The target is a polyhydroxyalkanoic acid system protein from Pseudomonadota, possibly a single domain of it: MATIPFDVPHSLGRDEARARIQAGLPKLAEHIPGGGTVSDHWTGTDALTLTIIAMGQSVEAKMDIEDTRIAGTVKVPMMLSMMSGPIADFVKTSAEKMLAKPAA

The starting nanobody, numbered sequentially along its chain: EVQLVESGGGLVQPGGSLRLSCAASGFLSDKYLLSWVRQAPGKGLEWVSYILLEIDLPNYADSVKGRFTISRDNSKNTLYLQMNSLRAEDTASYYCARGPLFGFKSGVWGQGTLVTVSS

Predicted starting complex, target first:
């Protein structure tokens, strides 16, 4: 397992950031390059675990939603270790896009 | 069916530049990852650079940031890697590849082009 930290700053406040992330989760799978599925599990009010599954492999992303940032990690299986950078970038960029789009 | 053919490799002195080309024979879908991957002699595969085609977002390994630039020309269906300030450690076979993010090794790979950086 490779564990890659990431950080997404924002000025939304915790409640708005949480609402935007929750609103964006149903569409996340549509943006996975080459396809996949996403399972989300909230481990606390502001703590989220995503399991992203594609091609028989799974990647775990954990996010703590804070007042001025999202602090997170991506755990990448060793079979995917060459792609750990691109995978972590996908997760970080997806979070950035969700925070940029107001909750419906 | 997509086929990828790399070109532009060769022998170059340290500090020199090369531009690698990756010509695709099929349509490059916006829903896939395009990347450059290299393998130095006796070493494993090392990710060099990629572009997320859907949003045209390039990224680079730390070892090449500031020296290499990935780009594409959609009218010519071609991916490029501009390599500047080359170092001996950049010596490798360079592969162009297209695939899904999570099954990238099972995607479409070119045959590679050799870059040798030597005095």

Every structure and outcome here is a computer prediction, and none has been measured at the bench.

Problem: Evaluate P100I, in the binder's CDR3: is the predicted binder better, worse or equivalent?

Solution: Worse. Neither the starting nanobody nor this variant settles into a reliable pose, so there are no contacts to explain the drop. The starting sequence remains the working design, the one each new swap must beat.

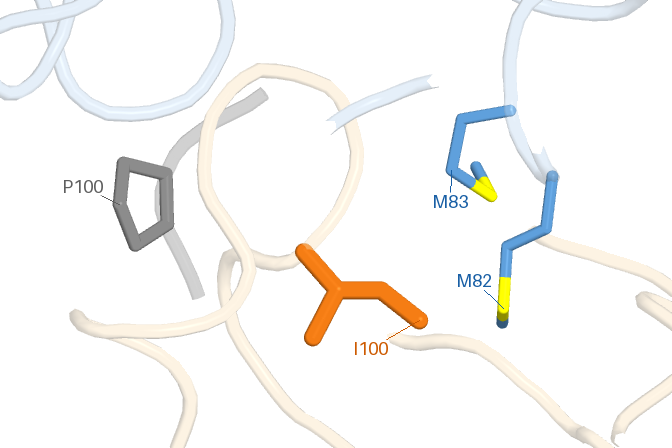
P100I near target M82 and M83, with the old binder laid onto the new pose; in close-ups the old side chain is gray, the new one orange and target residues blue. Here and below, any dashes link polar atoms that lie close in one sampled model; only those that persist from model to model count as bonds in the text.

Problem: How does L53E, in CDR2, rate as a change to predicted binding?

Solution: Beneficial, most likely. The binder now takes up a defined pose, yet its E53 makes no lasting contact with the target. The benefit of trading a greasy side chain for a charged one is presumably indirect. L53E joins the working design.

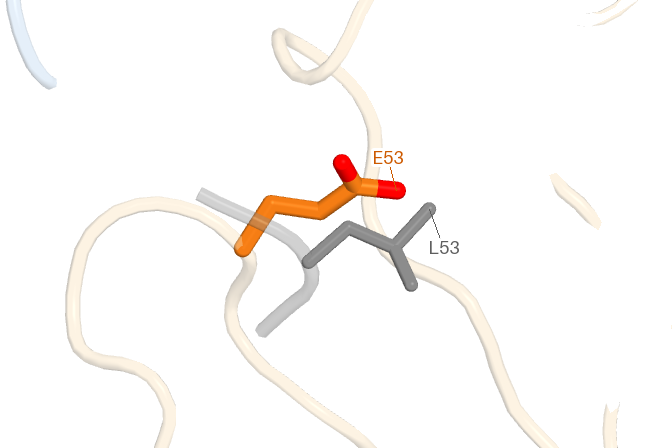
L53E, with no target residue near enough to draw.

Problem: Is Y50M, in CDR2, predicted to do anything to binding?

Solution: Yes, it is expected to weaken it. The binder's Y50 rests against P86 and hydrogen-bonds to D89, both on a target helix. Methionine has neither the ring nor the hydroxyl, which may be why the pose becomes uncertain. Y50 stays.

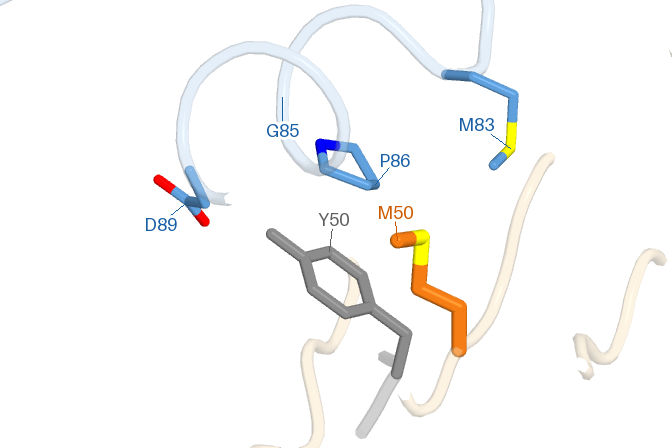
Y50M beside target M83, G85, P86 and D89.

Problem: Is the F102Y variant, changed in CDR3, predicted to bind more tightly than the working design?

Solution: No, far less tightly. The binder's F102 sits among target I32, I52, A54, V59, L80 and I87, a thoroughly hydrophobic pocket. With tyrosine, no dependable pose emerges. Its hydroxyl probably has no room there, or no partner to replace the water it gives up. F102 is kept.

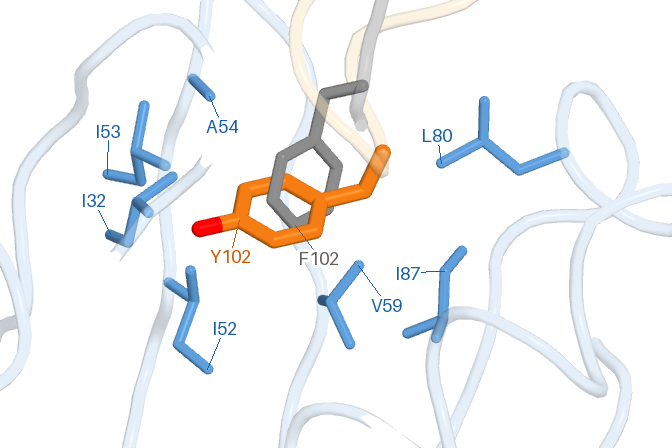
F102Y among target I32, I52, I53, A54, V59, L80 and I87.

Problem: Does I55Q+L101M, spanning CDR2 and CDR3, make a better, worse or equivalent binder in the prediction?

Solution: Equivalent. The binder's I55 only grazes target K97, and Q55 grazes K97 and H31. Like L101, M101 lies against target P33, P86, I87 and F90 and keeps a backbone-to-backbone hydrogen bond with P33. Methionine seems a reasonable hydrophobic stand-in, but neither swap is adopted.

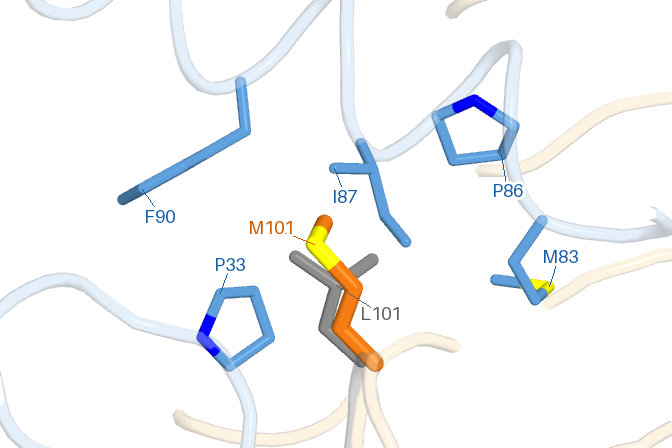
L101M against target P33, M83, P86, I87 and F90.

Problem: Rate G103D, in CDR3, for its expected effect on binding.

Solution: Neutral, most likely. The binder's G103 just brushes target M55, while D103 leans on it more fully. The added contact may be offset by the cost of placing a charge beside a hydrophobic side chain. The working design keeps glycine.

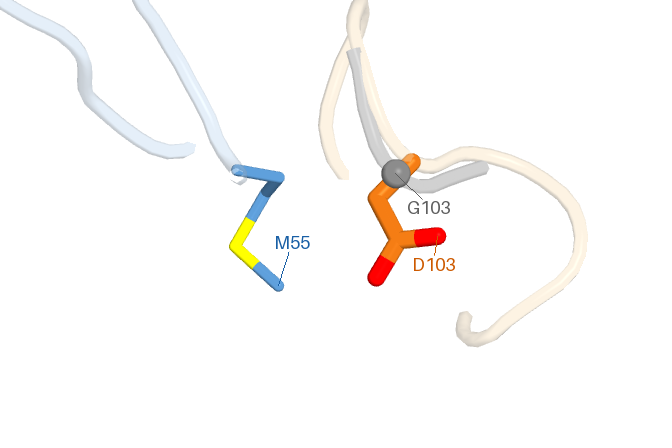
G103D next to target M55.

Problem: Does E54S+G99M, in CDR2 and CDR3, change modelled binding at all?

Solution: Yes, it strengthens the modelled binding greatly. Neither E54 nor G99 of the binder has a steady partner. After the swaps, S54 lightly touches target H31 and K97, and M99 packs against target M83.

The surroundings shift too. Binder L33 picks up target P86, binder P100 moves from target G34 to M55, and target I32 passes from binder F102 to L101. The new methionine pairing is an appealing explanation, but this step cannot separate the two swaps. Both are carried forward.

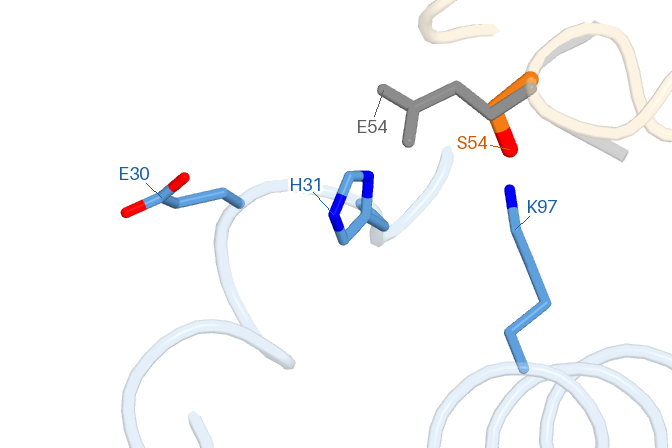
E54S near target E30, H31 and K97.

Problem: With P100G in CDR3, is binding predicted to be tighter than the working design's?

Solution: No, less tight. The binder's P100 presses on target M55, whereas glycine only skims target P33, G34 and M83. Binder K31 also loses its hydrogen bond to the backbone of target E30. Proline plausibly supplies both a packing surface and a stiff loop, and it stays.

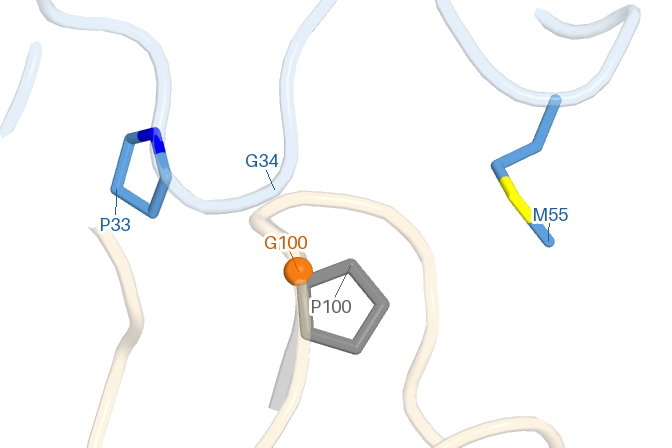
P100G beside target P33, G34 and M55.

Problem: Evaluate F104Y, in CDR3: is it computed to be a better, worse or equivalent binder?

Solution: Worse. Either ring at binder position 104 lies against target M82 and M83, but binder L101 loses touch with target I32. The contacts explain little, though a hydroxyl may be unwelcome near these methionines. F104 is retained.

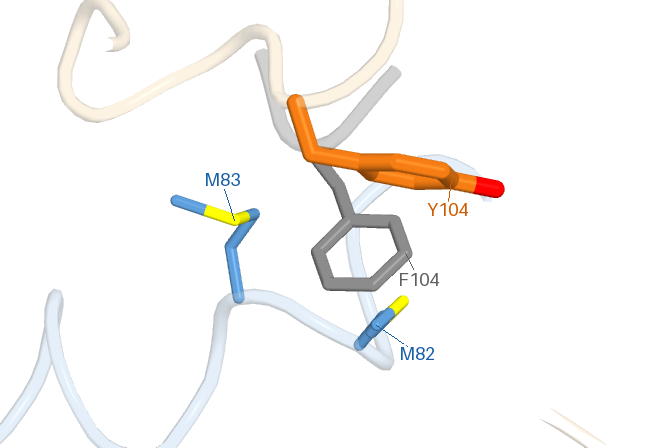
F104Y against target M82 and M83.

Problem: How would you rate L101G, in CDR3, as a change to predicted binding?

Solution: Very harmful, most likely. The binder's L101 bridges target I32 and P33, in a loop, and P86, I87 and F90, in a helix. Without its side chain, the binder finds no reliable pose. Glycine could in principle still make the backbone hydrogen bond to P33, so the missing hydrophobic bulk is the likelier cause. L101 stays.

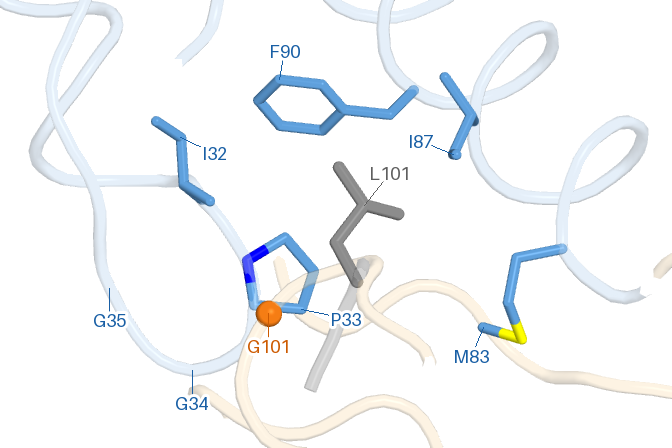
L101G laid onto the earlier design's pose, with target I32, P33, G34, G35, M83, I87 and F90.

Problem: Is L57V+P100L, in CDR2 and CDR3, expected to do anything to binding?

Solution: Yes, it sharply weakens predicted binding. Beforehand, binder L57 hardly reaches target T93 and binder P100 sits on target M55; afterwards, the pose is unresolved. Suspicion falls on P100L, since isoleucine and glycine also fare poorly there, but this step alone cannot assign blame. Both swaps are dropped.

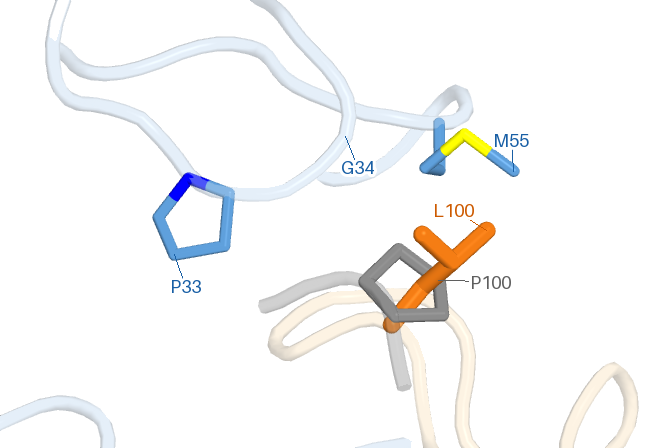
P100L near target P33, G34 and M55.

Problem: Is the I55L variant, changed in CDR2, predicted to bind more tightly than the working design?

Solution: Yes, more tightly. By now the binder's I55 rests on target T93 and K97. Leucine keeps these, reaches target F90 as well, and hydrogen-bonds to K97 through its backbone. Nearby, binder S54 settles against target H31 and bonds to its backbone, while binder L57 closes onto target T93.

Leucine has the same atoms as isoleucine but branches farther from the backbone, which may seat CDR2 more snugly on the helix. I55L enters the working design.

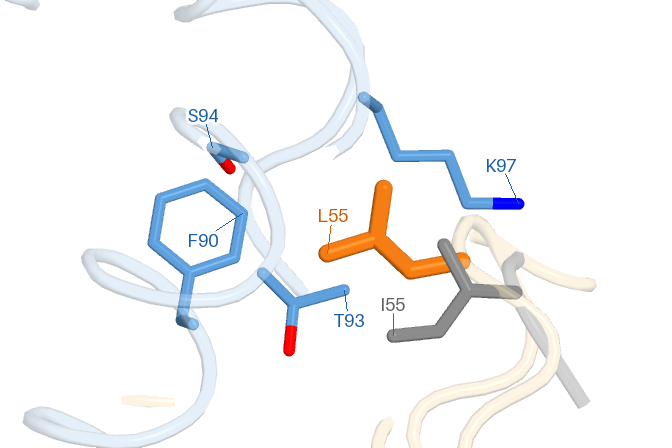
I55L alongside target F90, T93, S94 and K97.

Problem: Evaluate G103D on the current working design: is the predicted binder better, worse or equivalent?

Solution: Much worse. The binder's G103 only skims target M83, and D103 again leans on target M55. This time other contacts disappear: binder P100 leaves target M55, L101 leaves target I32, and F102 leaves target S58.

Aspartate appears to displace the loop from the fit it has gained since the earlier attempt. A swap that is neutral in one background can be costly in another. G103 stays.

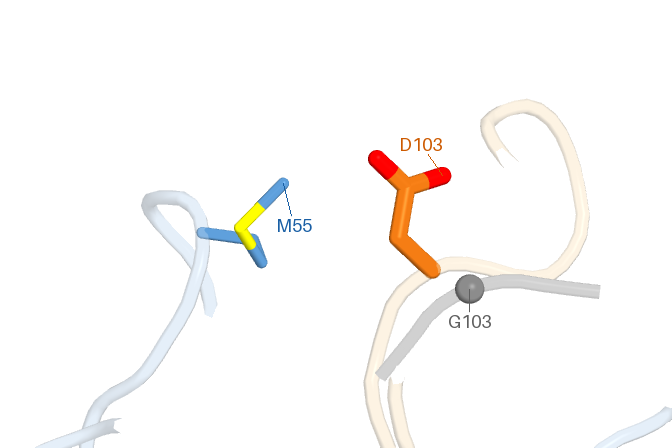
G103D beside target M55.

Problem: Rate L33V+N59S, in CDR1 and CDR2, for its modelled effect on binding.

Solution: Beneficial, most likely. The binder's L33 contacts target P86, while the smaller V33 nestles against both target P33 and P86. Binder L52 gains contact with P86 too. Meanwhile, binder N59 gives up its hydrogen bond to target D89, which S59 only grazes. Closer packing around the prolines may be what counts, though the swaps arrive together. Both are kept.

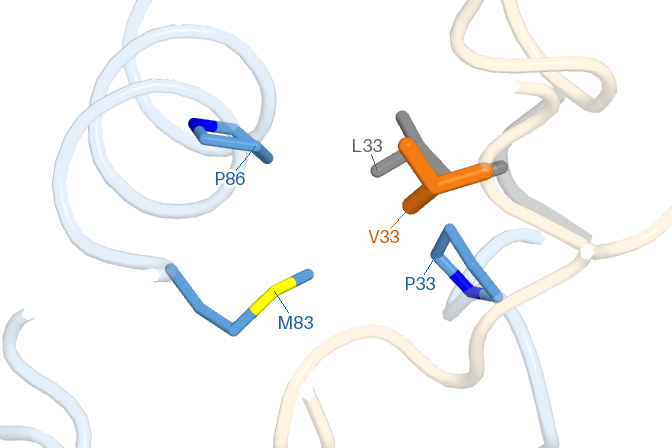
L33V near target P33, M83 and P86.

Problem: Does S59N, restoring the CDR2 asparagine, do anything to predicted binding?

Solution: Not really, it comes out neutral. The binder's N59 regains the hydrogen bond to target D89 without a clear benefit, perhaps because water serves these polar groups about as well. That points to L33V as the source of the previous step's gain. The working design keeps S59.

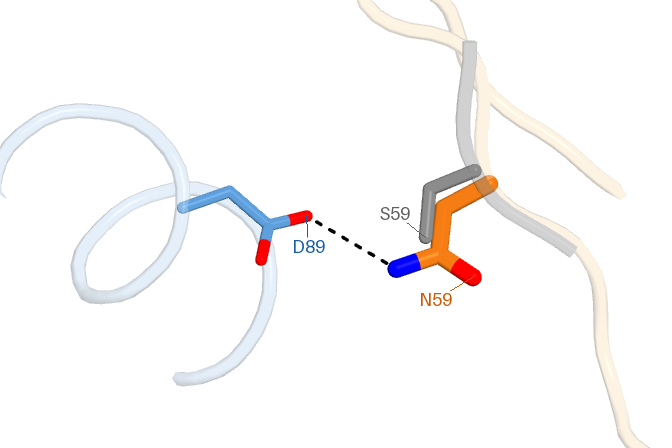
S59N next to target D89.

Problem: Is the P100G+F102L variant, with both swaps in CDR3, expected to bind more tightly than the working design?

Solution: No, less tightly. Binder L102 touches the same pocket residues as F102: target I52, I53, A54, Q57, S58, V59, L80 and I87. G100, however, trades proline's firm contact with target M55 for glancing ones, and binder framework residue W47 shifts from target P86 to M82.

P100G alone is already unfavorable in an earlier step, so it could account for this drop, leaving leucine's own effect unknown. Neither swap is adopted.

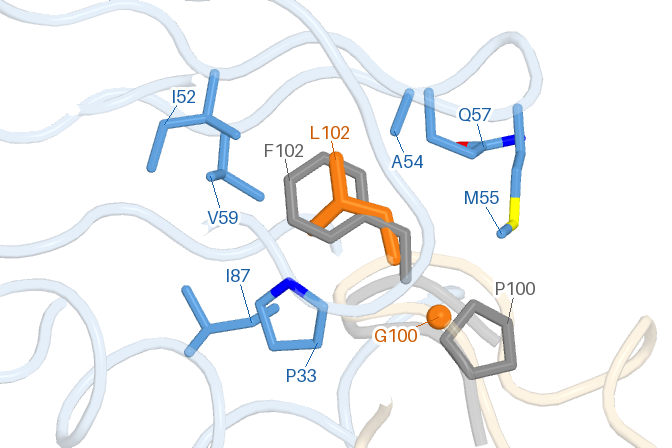
P100G+F102L with target P33, I52, A54, M55, Q57, V59 and I87.

Problem: Evaluate L57V by itself, in CDR2: is the modelled binder better, worse or equivalent?

Solution: Equivalent. The binder's L57 lies on target D89 and T93, and the shorter valine keeps only T93 at no evident cost. Although the background has changed, this strengthens the case against P100L in the earlier pair. L57 stays.

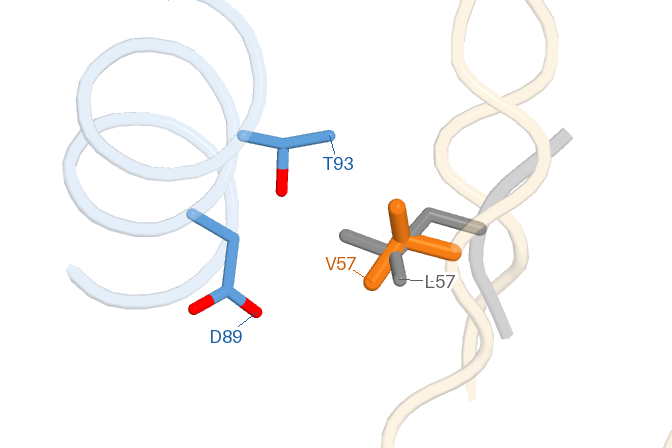
L57V near target D89 and T93.

Problem: How does Y32D, in CDR1, rate as a change to expected binding?

Solution: Very harmful, most likely. The binder's Y32 lies against target G34, where the lack of a side chain lets a flat ring approach the backbone. Aspartate replaces that broad surface with a small charged group, which may explain why the pose is no longer reliable. Y32 is kept.

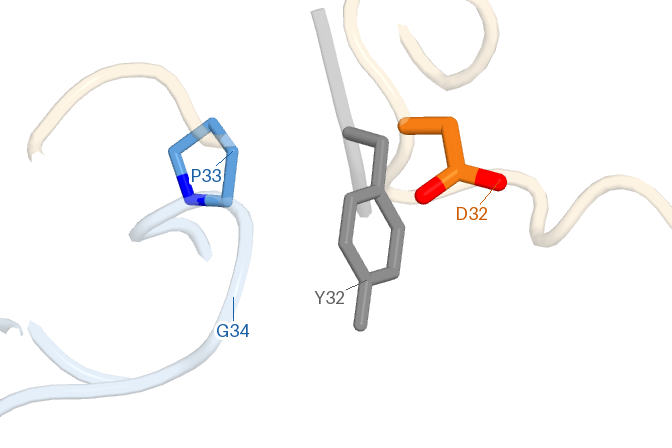
Y32D beside target P33 and G34.

The best design overall carries L33V+L53E+E54S+I55L+N59S+G99M. It is predicted to bind far better than the start, with a confidently modelled interface: EVQLVESGGGLVQPGGSLRLSCAASGFLSDKYVLSWVRQAPGKGLEWVSYILESLDLPSYADSVKGRFTISRDNSKNTLYLQMNSLRAEDTASYYCARMPLFGFKSGVWGQGTLVTVSS

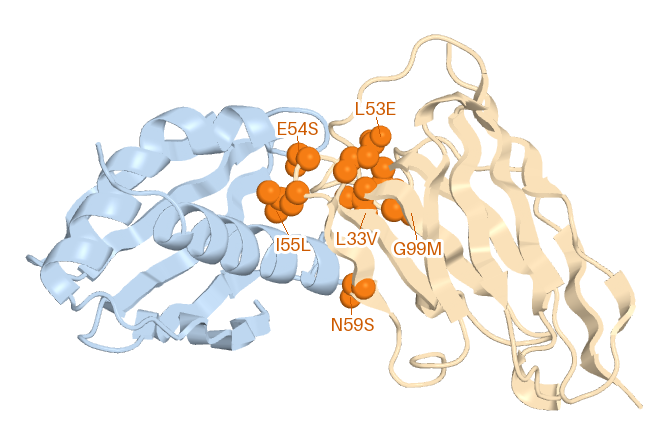
The whole final complex, with the target pale blue, the binder pale orange and the side chains that differ from the start shown as orange spheres.

What does this target want from a binder? The predictions favor a hydrophobic CDR3 at the center. Binder position 101 needs a substantial nonpolar side chain, leucine or perhaps methionine, between target P33 and the helix bearing P86, I87 and F90. Phenylalanine suits position 102, in the pocket lined by target I52, A54, V59, L80 and I87. Binder F104 and M99 cover the target's M82 and M83 patch, helped by framework W47, while P100 rests on target M55.

Around that core, the predictions favor an aromatic at binder position 32 over target G34, a compact valine at 33 against the target prolines, and tyrosine at 50 to meet target P86 and D89. Leucine at binder position 55 fits along target F90, T93 and K97, with S54 bonding to the backbone of target H31. Glutamate is preferred to leucine at binder position 53 despite making no steady contact, and positions 57 and 59 tolerate the conservative swaps tried.

The predictions argue against adding a hydroxyl to the binder's rings at 102 or 104, stripping the side chain from 101, replacing P100 or Y50, and putting aspartate at 32 or, once the surrounding loops fit closely, at 103.